The target is the AbiEi antitoxin C-terminal domain-containing protein from Glaciecola punicea.

Target sequence: MKSDLLRLQKEMVCAIQKGHTGFFNTSDIAYWVKKSSRDALTLFIHNAIKAGVLERVCKGVYVVSIFKPSGEGTLEALAKKIRSDYFVYVTAETELSRLGVISQLTMGYLTAMTNGRSGVFKTSFGTVEFTHTKKNIHAVMDDIWYDTDTGIHRAREALALRDLKRIGRNVGMLNEGLE

Starting minibinder sequence: REALEEFIASNPKVKAQLEKLKEPGEFRNVSLYDPEKPRELNVYLEKTPDGKVKFFAPEPTPGKDKWIFLDLRLR

All structures and binding outcomes here are computed predictions, not measurements.

Q: Binder Y33 rests against target H20, Y31 and W32. Binder E40 forms a salt bridge with target K81 near the like-charged D28, and binder E46 hydrogen-bonds to target N136 and H138. What does Y33I+E40Q+E46Q do?

A: It is predicted to diminish binding sharply, and no reliable pose emerges. Losing the ring or either charge could be responsible.

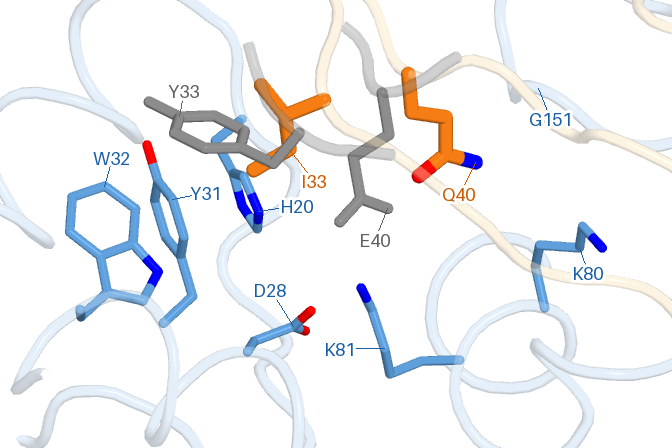
Y33I and E40Q overlaid on the earlier pose near target H20, D28, Y31, W32 and K81, with old side chains gray, new ones orange and target residues blue. These views use one predicted model apiece and draw its polar contacts as dashes; the text goes by what most predictions agree on, which may be fewer bonds.

Q: Binder P58, in the third strand, sits against target Y146 and H153. How does P58F fare?

A: The modelled interaction gets much weaker. Phenylalanine touches the same pair, but binder F27 loses its packing against target F87 and N115. The larger ring may shift how the binder sits.

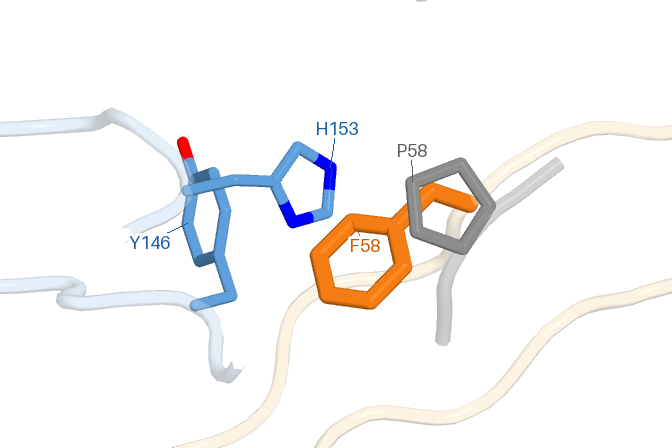
P58F beside target Y146 and H153.

Q: Binder G25 grazes target N136, while binder W67, in the fourth strand, covers target I137, M141, I144 and H153. What follows from G25H+W67Y?

A: The pair is predicted to diminish binding greatly. Binder H25 stays peripheral, and Y67 touches target M141 and hydrogen-bonds to H153 but misses both isoleucines. Reduced hydrophobic coverage is a likely cause, though neither swap is isolated.

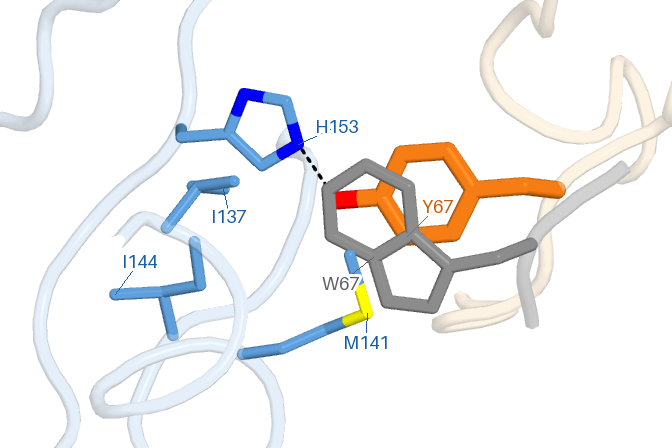
W67Y with target I137, M141, I144 and H153.

Q: What about E46L, which replaces the binder's hydrogen-bond partner for target N136 and H138?

A: The modelled interaction becomes far weaker. Leucine leans on target H138, but its side chain cannot hydrogen-bond, suggesting that this spot prefers a polar partner.

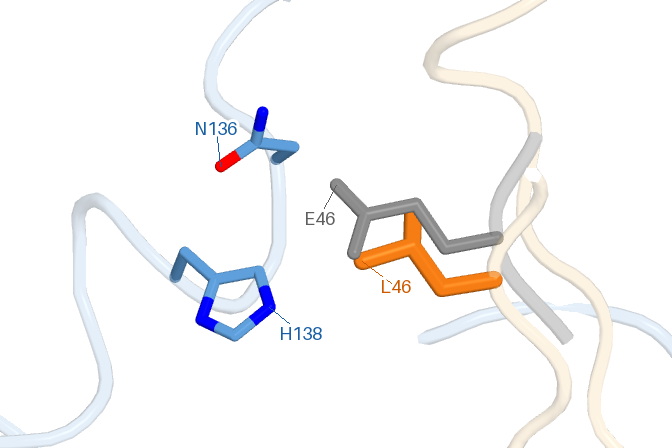
E46L next to target N136 and H138.

Q: Binder F27 nestles among target F87, N115, N136 and I137, and binder F56 meets target I137 and M141. What if both change along with the hydrogen-bonding E46, in F27H+E46Q+F56A?

A: This variant is predicted to diminish binding severely, leaving no dependable pose. Removing two phenyl rings plausibly strips away hydrophobic packing, but the three effects cannot be separated.

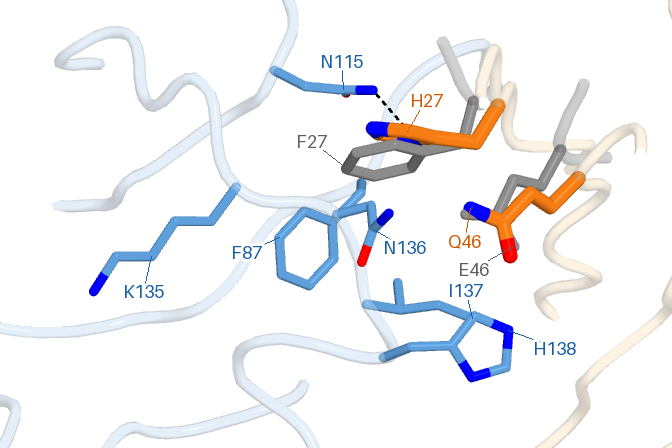
F27H and E46Q among target F87, N115, N136, I137 and H138.

Q: Binder P58 contacts target Y146 and H153, while binder E59 and F69 only brush target Y146 and M141, respectively. Where does P58D+E59D+F69Y lead?

A: The modelled interaction gets weaker. Binder D58 still meets target Y146 and hydrogen-bonds to H153; binder D59 and Y69 make little or no contact. Binder Y44 loses target I137 and binder F56 loses target M141, which may outweigh the new bond.

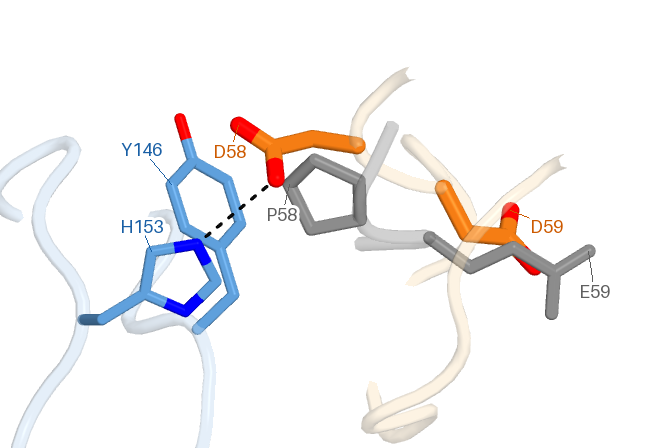
P58D and E59D near target Y146 and H153.

Q: In the first strand, binder N29 hydrogen-bonds to the backbone of target S84 and D85 and touches Y86. Binder S31 hardly reaches target S84. What does N29A+S31Y bring?

A: It is predicted to boost binding and replaces the starting design as the current lead. Binder A29 keeps the backbone bond to target D85 and the Y86 contact. The new tyrosine lies against target K80 and S84 and hydrogen-bonds to the Y86 backbone. It probably fills unused space, although alanine may also contribute.

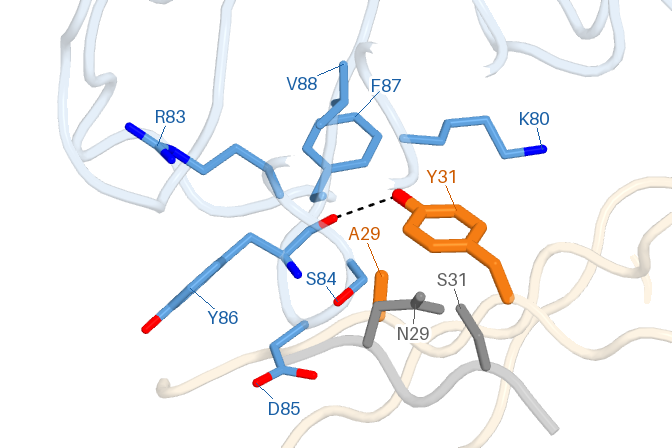
N29A and S31Y with target K80, S84, D85 and Y86.

Q: Binder F27 sits between target F87, N115, N136 and I137, and binder A29 adjoins target D85 and Y86. How does the current lead respond to F27Y+A29V?

A: Its modelled interaction gets much weaker, and its placement becomes uncertain. There may be too little room for an added hydroxyl, a branched valine, or both.

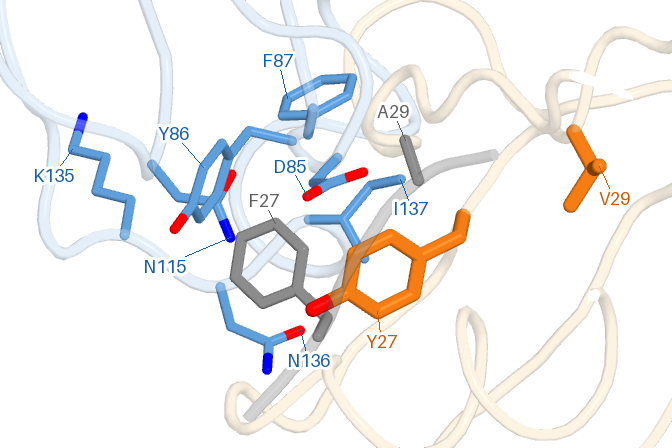
F27Y and A29V superimposed on the earlier pose by target D85, Y86, F87, N115 and I137.

Q: The binder's Y31 contacts target K80 and S84 and bonds to the Y86 backbone. What happens with Y31W?

A: This swap is predicted to diminish binding steeply, with no trustworthy pose. Tryptophan is wider and lacks the hydroxyl, so tyrosine's shape or bonding seems to matter beyond its being aromatic.

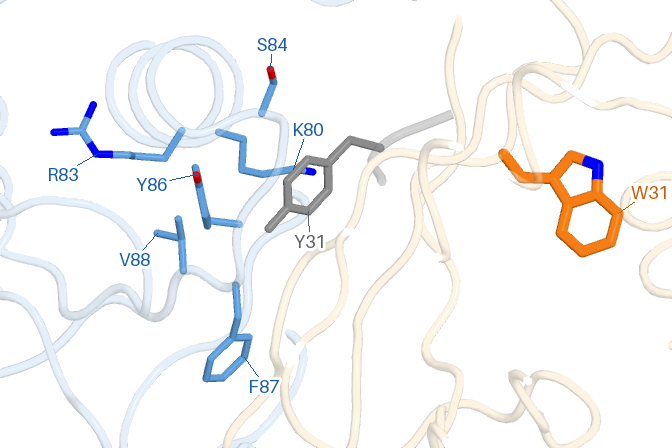
Y31W overlaid on the earlier pose near target K80, S84 and Y86.

Q: Binder E40, in the second strand, now forms salt bridges with target K80 and K81. What is the effect of E40H?

A: The modelled interaction gets stronger, and this variant becomes the current lead. Binder H40 makes a backbone hydrogen bond with target Y146 and touches G151, while binder Y33 picks up target K18 and G19. Exposed salt bridges often contribute little, which may make the trade worthwhile.

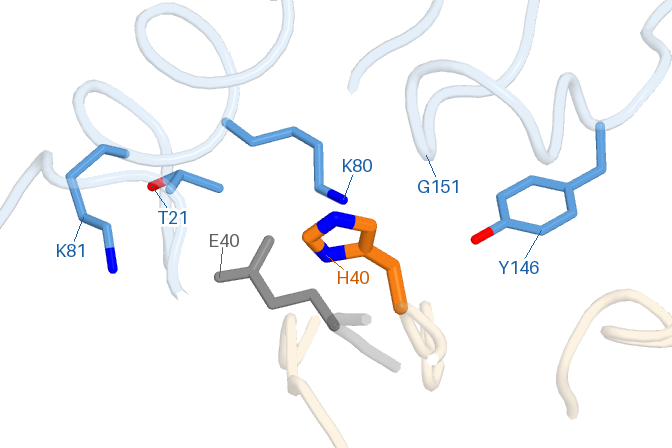
E40H amid target T21, K80, K81, Y146 and G151.

Q: Binder A29 adjoins target D85 and Y86, binder Y33 engages target K18 and G19, and the binder's loop residue P62 skims target T148. What comes of A29Q+Y33L+P62E?

A: The modelled interaction is far weaker, without a settled pose. Crowding at binder position 29 or losing the ring at 33 could explain it, but no contacts are available to decide.

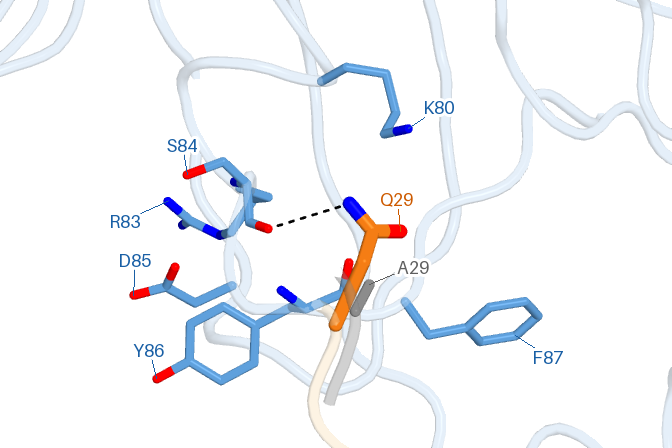
A29Q near target S84, D85, Y86 and F87.

Q: Binder N42 hydrogen-bonds to target K80 and the G151 backbone and, like binder P58, touches target Y146. How does N42D+P58F turn out?

A: It is predicted to diminish binding heavily. Aspartate forms a salt bridge with target K80 but gives up Y146 and G151; phenylalanine retains target Y146 and H153. Given the earlier P58F result, aspartate need not be the cause.

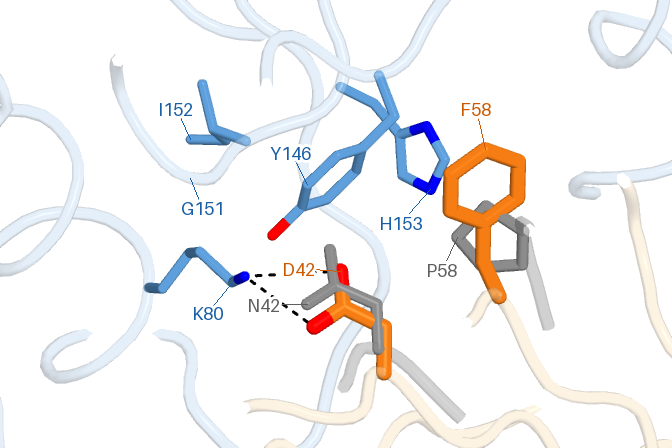
N42D and P58F with target K80, Y146, G151 and H153.

Q: The binder's loop residue P35 just reaches target K18. Binder W67 spans target I137, M141, I144 and H153 and bonds to the M141 backbone. What does P35W+W67T do?

A: The modelled interaction gets much weaker, and the binder cannot be placed reliably. Threonine is probably too small for that hydrophobic patch, though the loop swap may also cost something.

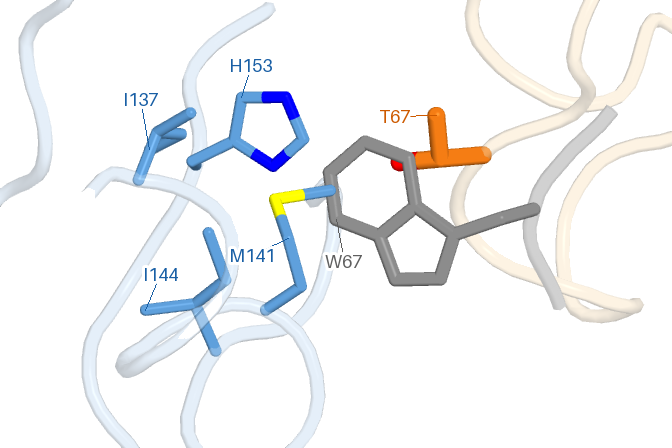
W67T beside target I137, M141, I144 and H153.

Q: In the second helix, binder K13 pairs with target D28 and lies near the like-charged K81. What about K13R?

A: It is predicted to diminish binding. Arginine keeps the salt bridge and adds packing against target D28, so the contacts do not explain the decline.

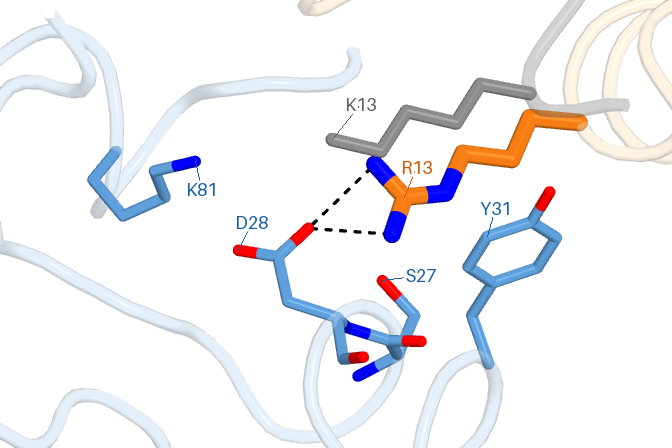
K13R with target S27, D28, Y31 and K81.

Q: Binder P58 still rests on target Y146 and H153. What does P58F alone do in the current lead?

A: The modelled interaction gets far weaker. Both contacts persist, but binder Y33, N42 and W67 lose links to target G19, K80 and M141, respectively. The extra bulk appears to disturb distant parts of the interface.

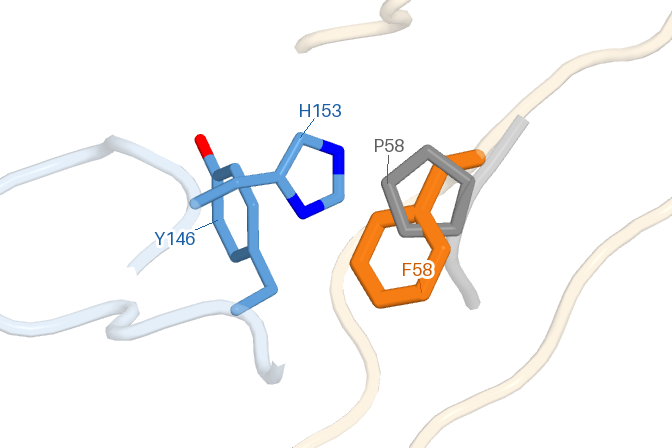
P58F against target Y146 and H153.

Q: Binder Y33 bonds to the backbone of target K18 and touches G19; binder F56 lies on target I137, H138 and M141. How does Y33H+F56V fare?

A: It is predicted to diminish binding drastically, and no credible pose results. Both side chains shrink, so either patch may be left poorly covered.

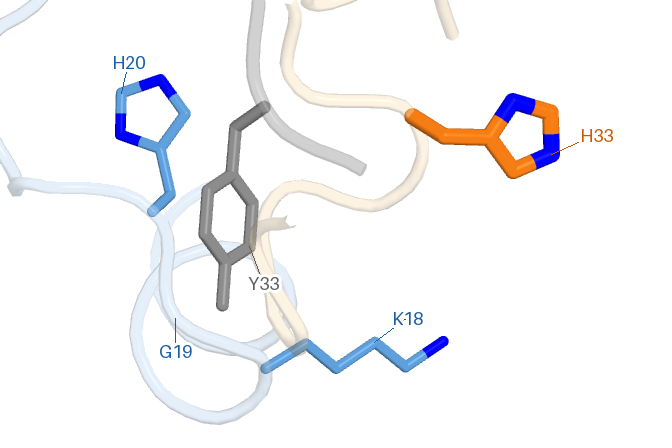
Y33H superimposed on the earlier pose beside target K18, G19 and H20.

Q: Binder K13 pairs with target D28, binder Y33 meets target K18 and G19, and binder P38 has no lasting contact. What follows from K13R+Y33W+P38A?

A: The combination is predicted to boost binding and becomes the current lead. Tryptophan spreads over target A15, K18, G19 and H20. Arginine keeps target D28, hydrogen-bonds to S27 and touches the target's Y31, while alanine grazes target K18. Since K13R alone was unfavorable, the gain presumably depends on the broader ring, the removal of proline, or both.

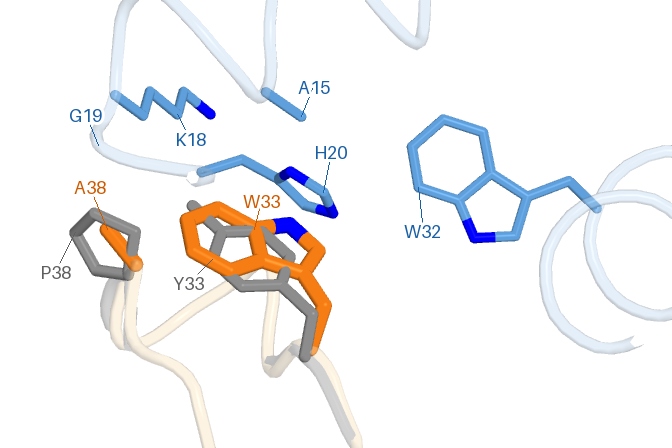
Y33W and P38A near target A15, K18, G19 and H20, with the old binder overlaid on the new pose.

Q: With those swaps in place, binder P58 continues to contact target Y146 and H153. What does P58F do here?

A: The modelled interaction again gets much weaker. Phenylalanine keeps both partners, but binder G25, Y31 and N42 lose contacts with target N136, G151 and Y146, respectively. Proline's compactness or backbone constraint may help seat the sheet.

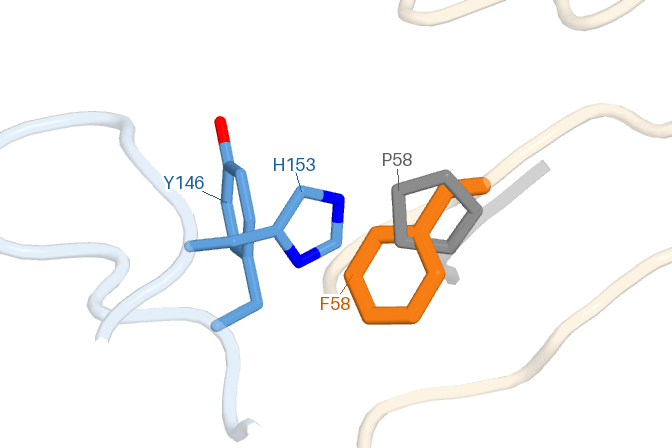
P58F alongside target Y146 and H153.

The best design overall carries K13R+N29A+S31Y+Y33W+P38A+E40H. Its interface is confidently predicted, and its modelled interaction is much stronger than the starting design's.

Final sequence: REALEEFIASNPRVKAQLEKLKEPGEFRAVYLWDPEKARHLNVYLEKTPDGKVKFFAPEPTPGKDKWIFLDLRLR

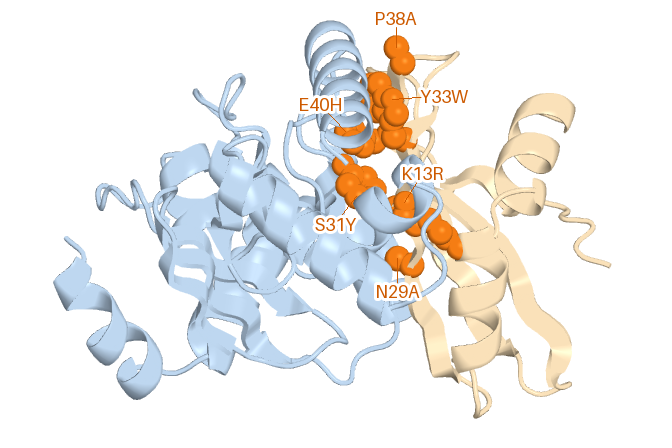
The final complex, with the target pale blue, the binder pale orange and side chains that differ from the start as orange spheres.

The predictions favor a binder whose strands present aromatic side chains. Binder F27, Y44, F56 and W67 cover the hydrophobic surface around target F87, I137, M141 and I144. Tyrosine at binder position 31, accompanied by a small A29, fits against target K80 and S84, and binder W33 covers target A15 and K18 through H20.

Around these rings, the predictions favor binder E46 bonding to target N136 and H138, binder N42 bonding to target K80, and histidine over glutamate at binder position 40, which ends up against target H20 and T21. Binder R13 pairs with target D28 but is favored only alongside Y33W+P38A. The clearest swaps to avoid are P58F, Y31W and E46L. Shrinking the binder's interface aromatics also looks unfavorable, although that evidence comes entirely from combined swaps.